Shaping a minibinder against a nucleotidyltransferase

The target is a nucleotidyltransferase, or possibly one domain of it, from unclassified Candidatus Dependentiae.

Target sequence: MMKQDLKLVFDQLDHALTRLEEAVLQPKSQSRVEVDGTIQRFEFCIELFWKVLKKKLFDEYGIEVSGPKKVMQQAYASKLINDEKIWLKMLDDRNLTSHTYDEELADEIYHNIKKYVPFLRTELQQILLKNDEK

The site is mostly helical. It includes Gln12, His15 and Arg19, a stretch bearing Val33, Gly37, Gln40, Arg41 and Phe44, and a cluster formed by Lys51, Lys54 and Lys55.

The starting binder has 71 residues: SLEEKFIKLFEEFERLEDQIFAMARHHHHHHGHHEDELQSLQHKLPELYRQLLRLLDELDDEDDDKKKHHH

Every structure and binding verdict here comes from computation rather than experiment. Substitutions always refer to the binder, and each round is judged against the running best, initially this starting design, which has no reliably modelled placement on the target.

Do E17R, F21M, A24E and R25K, all in the first helix, enhance affinity, reduce it or leave it alone? They are predicted to reduce it. Neither version docks convincingly, so no contacts explain the difference, and we keep the start.

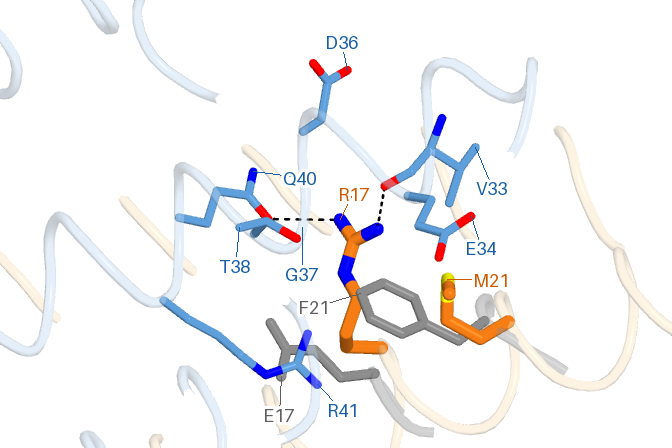
E17R and F21M near target Glu34, Gly37 and Arg41, with old side chains gray, new ones orange and target residues blue. The close-ups each come from a single predicted structure, whose polar contacts are dashed; only those that persist from model to model count as bonds in the text.

Can you tell me whether H28E loses or gains affinity? Neither, by prediction. Placing an acid at this first-helix position leaves the binding mode unresolved, and the start stays.

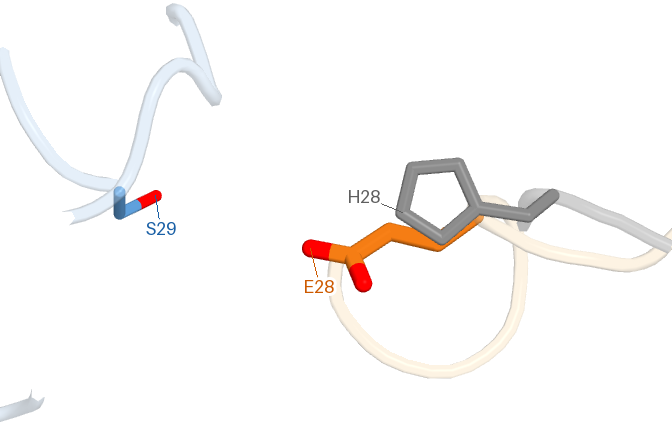
H28E near target Ser29.

Gain, loss or no change from I7L, F13W, E17Q and K67R? A predicted gain, and a well-defined complex appears. In the first helix, Leu7 rests against target Leu8 and Gln12, while Trp13 lies on target Gln40 and Phe44. Gln17, whose amide can both donate and accept hydrogen bonds, engages target Gln40, Arg41 and the Gly37 backbone. In the second helix, Arg67 touches target Met2 and Phe58 and forms a salt bridge with Asp59, despite the nearby positive Lys55. We cannot divide the credit, and all four enter the running best.

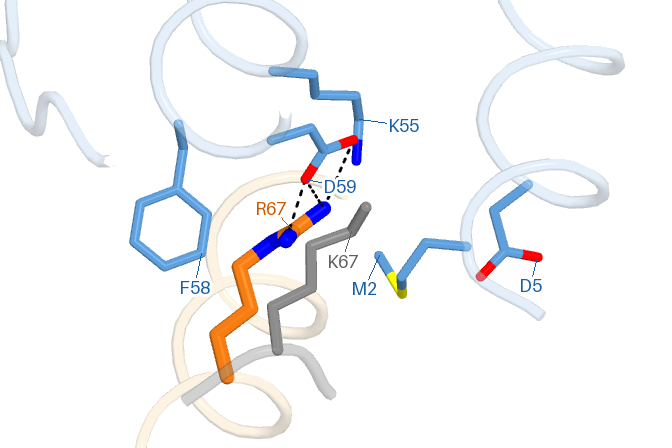
K67R with target Met2, Lys55, Phe58 and Asp59.

How would you label H28E on this new background: gain, loss or neutral? Neutral in the model. Neither histidine nor glutamate keeps steady contact with the target, which probably explains the indifference, although a few contacts fade elsewhere. His28 stays.

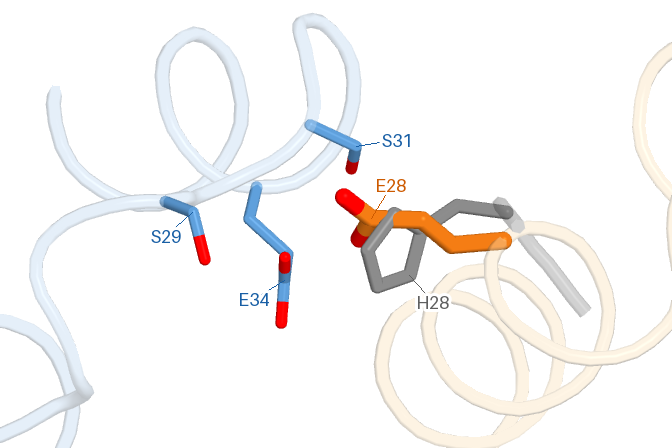
H28E near target Ser29, Ser31 and Glu34.

Would you class L45I with L53F as enhancing, reducing or neutral? Reducing, the prediction says. In the second helix, Leu45 lies against target Gln40 and Leu53 against target Glu47; the variant has no dependable placement. Both replacements remain hydrophobic, so altered shape may be the trouble. We keep both leucines.

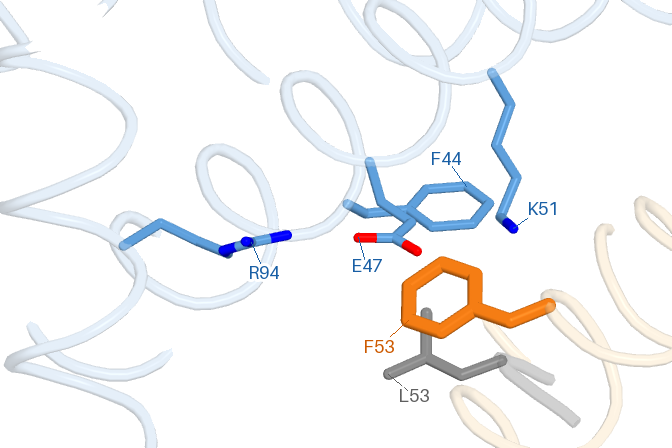
L53F with target Phe44, Glu47 and Lys51.

Does the combination of E3F, R25Y, Q42M and D60K lose or gain affinity? It loses heavily in the calculation, and the docking becomes uncertain. Glu3 and Gln42 had touched target Leu8 and Val33, respectively. Arg25 had a salt bridge to target Glu34, and Asp60 had bridges to target Lys51 and Lys54. Turning that acid into another lysine plausibly brings repulsion, though any of the four could contribute. None is kept.

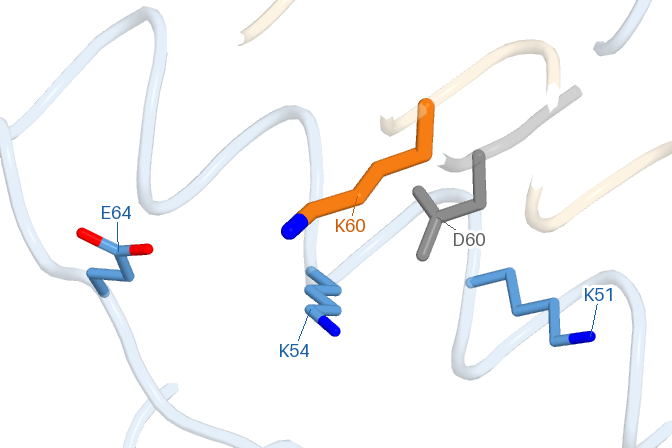
D60K with target Lys51, Lys54 and Glu64.

Gain, loss or no change from L45A and D64G? A computed loss, with no clear binding mode left. Alanine shortens the side chain that met target Gln40, while glycine removes the charge paired with target Lys54 and tends to loosen helices. Either might matter, and both are dropped.

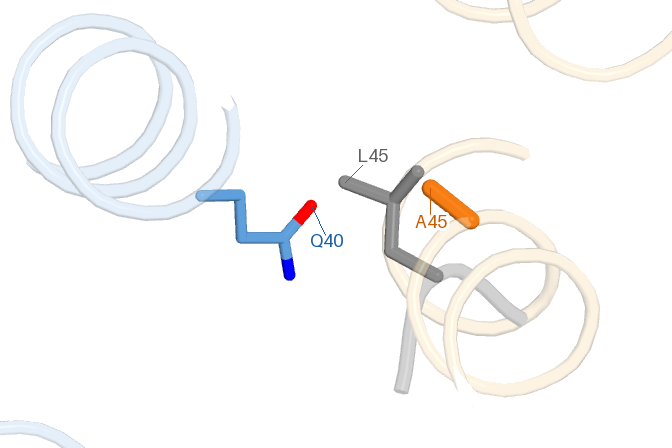
L45A near target Gln40.

What label fits F21Y together with Y49H? Loss is the prediction. Phe21 had covered target Ala23, Glu34, Gly37 and Arg41, and Tyr49 had leaned on target Glu43 and Phe44. Both rings become more polar, and the variant cannot be placed reliably. This round cannot say which is responsible, and neither goes forward.

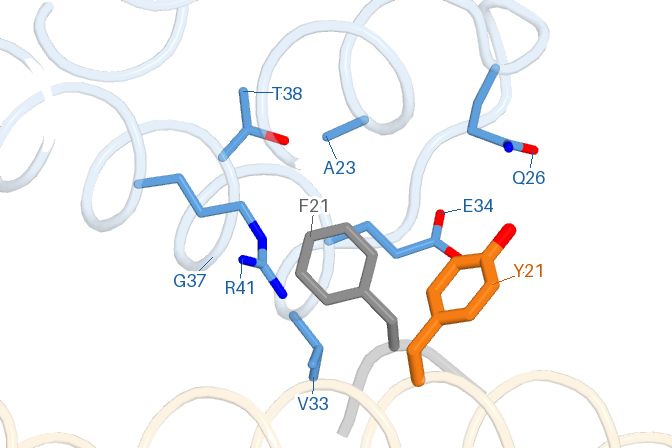
F21Y with target Glu34, Gly37 and Arg41.

Are Q42R and D60N affinity-enhancing, affinity-reducing or neutral? Affinity-reducing as modelled, again without a settled complex. Arginine puts a charge where Gln42 met the hydrophobic target Val33. Asparagine keeps the shape of Asp60 but lacks its charge for target Lys51 and Lys54. Both are plausible costs, and the running best stands.

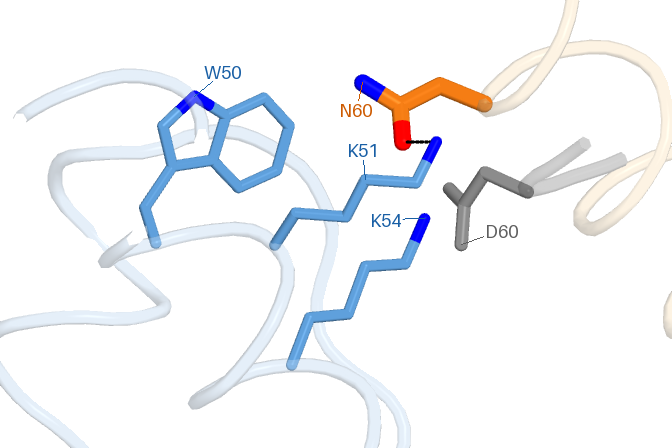
D60N with target Trp50, Lys51 and Lys54.

Could you tell me whether F10Q loses or gains affinity? It is predicted to gain. Binder Phe10 had contacted target Gln12, His15, Ala16 and Phe44. Glutamine keeps the Phe44 contact and hydrogen-bonds to Gln12, while binder Glu14 comes to lie against target Arg19. Although some contacts disappear elsewhere, this partly polar spot seems to suit an amide better than a ring. Gln10 is carried forward.

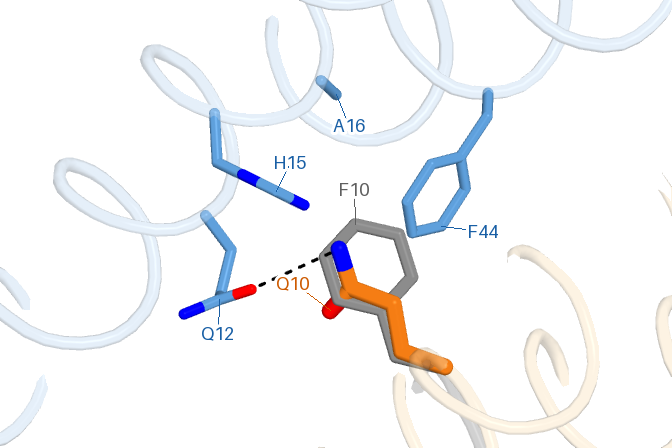
F10Q with target Gln12, His15, Ala16 and Phe44.

Gain, loss or no change from E14Y, R25F, Y49G and D60Q? A large predicted loss, leaving no trustworthy docking. Glu14 had a hydrogen bond to target His15 and a salt bridge to Arg19, Asp60 bridged target Lys51 and Lys54, and Tyr49 rested on target Phe44; Arg25 only grazed target Glu34. Removing two paired acids and a ring offers several possible causes. All four are discarded.

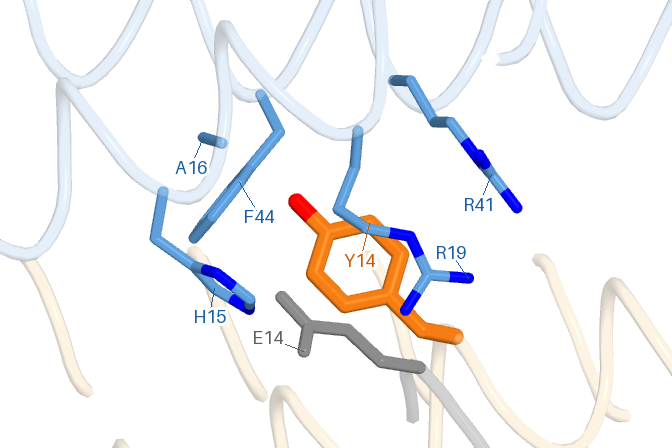
E14Y with target His15, Arg19 and Arg41.

Would you label D57N a gain, a loss or neutral? A gain, by computation. Asp57 in the second helix had a salt bridge to target Lys51 but also sat close to the negative target Glu47. Asparagine still hydrogen-bonds to the lysine and presumably relieves that repulsion. Binder Trp13 and Gln17 also pick up contacts, and Asn57 joins the running best.

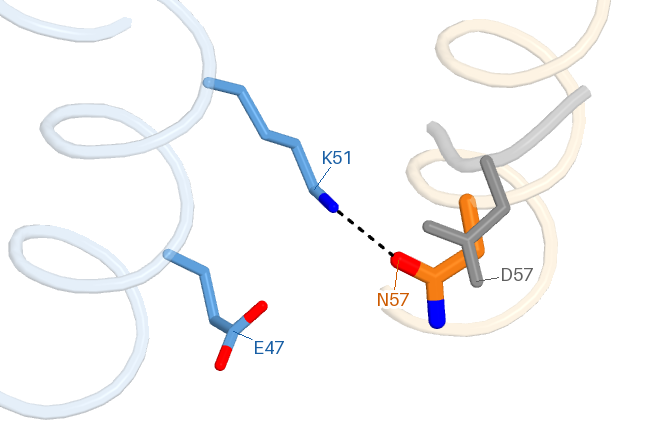
D57N with target Glu47 and Lys51.

Where does Q17K fall: enhancing, reducing or neutral? Strongly reducing, according to the model, with no secure placement. Gln17 had hydrogen-bonded to target Gln40, Arg41 and the Gly37 backbone. Lysine cannot accept hydrogen bonds through its charged tip and would put a positive charge beside Arg41, which likely accounts for the result. Gln17 stays.

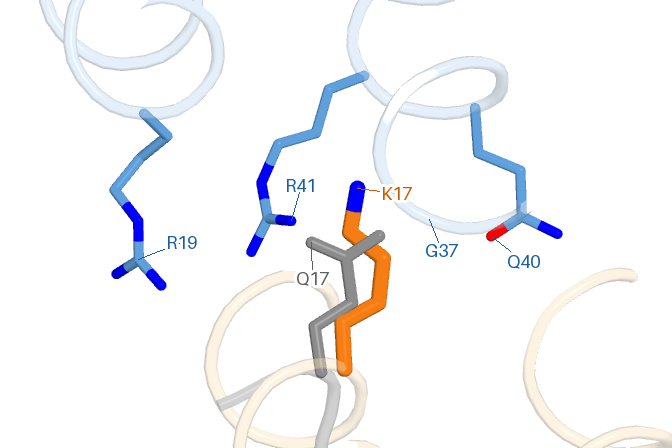
Q17K with target Arg19, Gly37, Gln40 and Arg41.

Does F21Y on its own lose or gain affinity? The prediction shows neither. Tyrosine keeps the contacts with target Gly37 and Arg41 and adds hydrogen bonds to the backbone of Glu34 and Thr38. However, binder Trp13 and Gln17 each give up a hydrogen bond, so the changes may cancel. This hints that Y49H drove the earlier paired loss, though the background has changed. Phe21 remains.

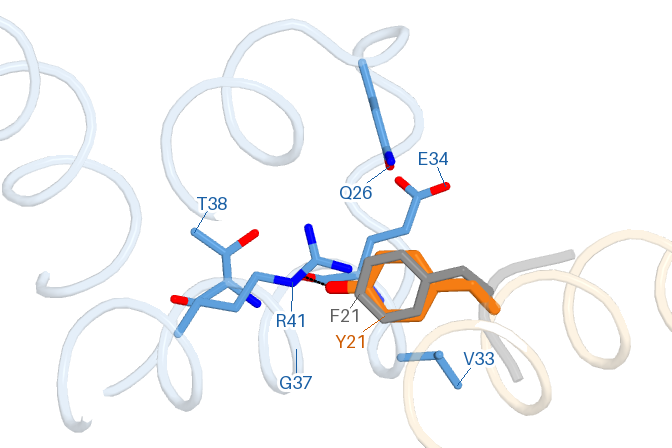
F21Y with target Glu34, Gly37, Thr38 and Arg41.

Gain, loss or no change from L7I? Essentially no predicted change. Isoleucine still touches target Gln12 but lets go of Leu8. Binder Phe6 and Gln10 gain contacts with Gln12, while binder Glu14 loses its bridge to target Arg19. Either hydrophobic shape seems acceptable, and we retain Leu7.

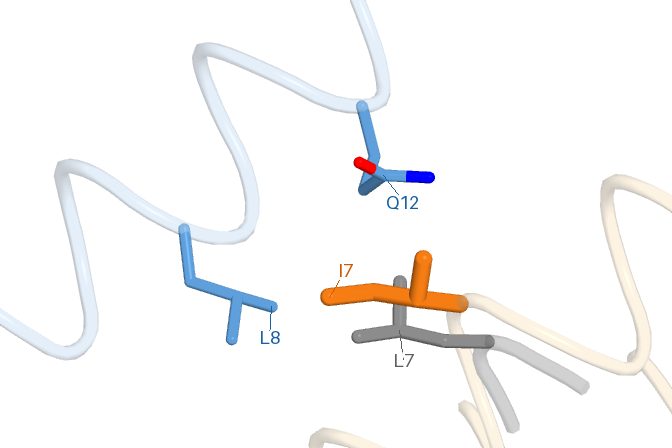
L7I with target Leu8 and Gln12.

Which label goes on W13L: gain, loss or neutral? Loss, and a large one in the model. Tryptophan had spread across target Gln40, Arg41 and Phe44 and hydrogen-bonded to Gln40. Leucine holds no lasting contact, and binder Phe6 and Gln10 come away from Phe44 too. The broad ring appears to anchor this part of the helix, so Trp13 stays.

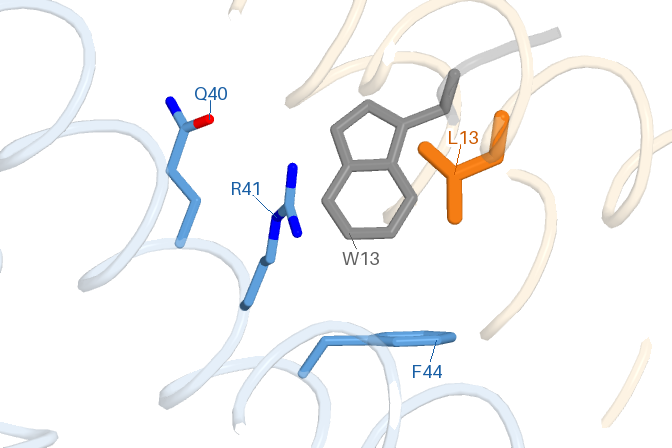
W13L with target Gln40, Arg41 and Phe44.

How would you classify Q10E, D64N, R67T and K68R together? As sharply affinity-reducing, by prediction. Glu10 keeps touching target Phe44 but loses the hydrogen bond to Gln12. Asn64 gives up the salt bridge to target Lys54, Thr67 retains target Phe58 but loses the bridges to Asp5 and Asp59, and Arg68 merely brushes target Glu64, with which lysine had paired. The lost polar links probably add up, and the set is rejected.

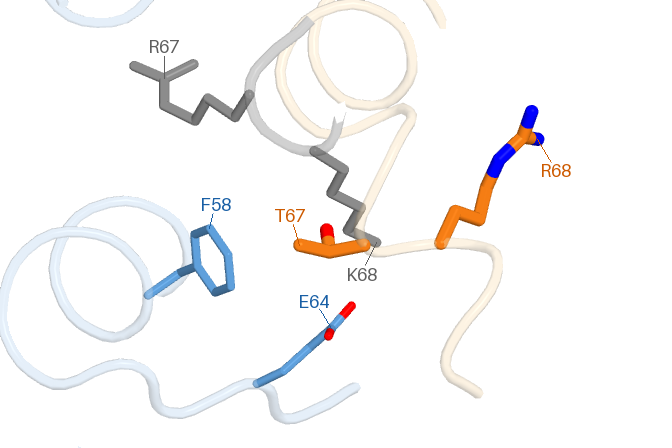
R67T and K68R with target Phe58 and Glu64, the old binder laid onto the new pose.

Can you say whether P46N with Y49F loses or gains affinity? It gains in the calculation. Pro46 had scarcely reached target Gln40, whereas asparagine hydrogen-bonds to it, and replacing proline may also ease the second helix. Phe49 gives up tyrosine's hydrogen bond to the backbone of target Phe44, but keeps contact with Gln40 and Phe44 and adds Glu43. Neither substitution is tested alone, and both are kept.

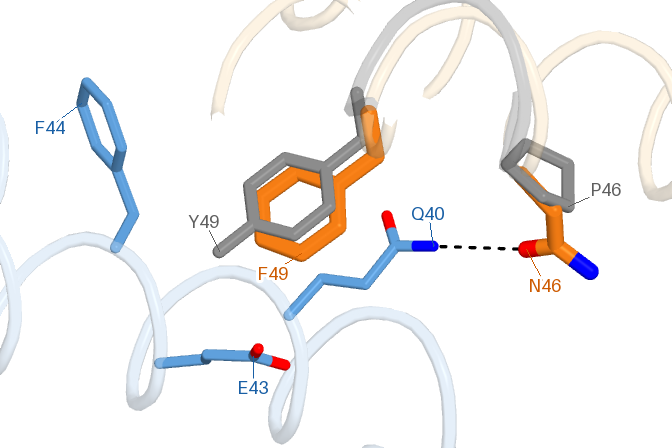
Y49F and P46N with target Gln40, Glu43 and Phe44.

That variant is the overall best, predicted to bind far better than the start and with a confidently modelled interface. It carries I7L, F10Q, F13W, E17Q, P46N, Y49F, D57N and K67R.

Final sequence: SLEEKFLKLQEEWERLQDQIFAMARHHHHHHGHHEDELQSLQHKLNELFRQLLRLLNELDDEDDDKRKHHH

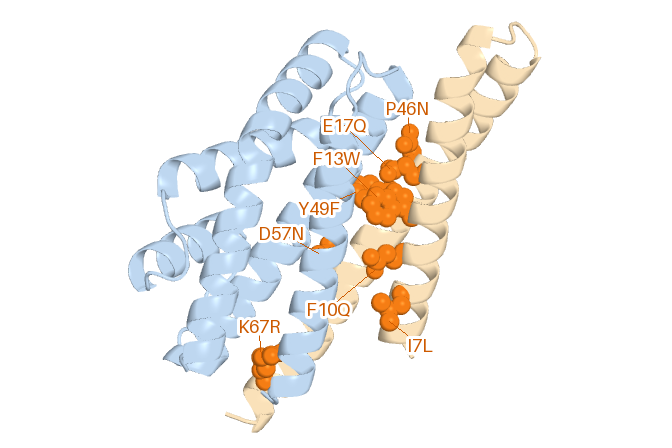
The whole final complex, with the target pale blue, the binder pale orange and side chains that differ from the start as orange spheres.

What, then, does this target want? The predictions favor aromatic and aliphatic side chains around target Phe44, supplied by binder Phe6, Trp13, Phe49, Leu52 and Leu56, with a ring at binder position 21 over target Gly37. They favor neutral amides at the polar spots: binder Gln10 for target Gln12, Gln17 and Asn46 for target Gln40, and Asn57 where target Lys51 and Glu47 lie close together.

Around this core, the modelled interface matches charges. Binder Glu14 and Asp18 meet target Arg19, and binder Asp60 and Asp64 face the lysine cluster. Binder Arg25, Arg67 and Lys68 pair with target Glu34, Asp59 and Glu64, respectively.

The clearest predicted penalties come from shrinking binder Trp13 to leucine and placing lysine at binder position 17. Stripping the acids from binder positions 14, 60 and 64, or the large ring from 49, also looks unfavorable, although those changes are only ever tested alongside others.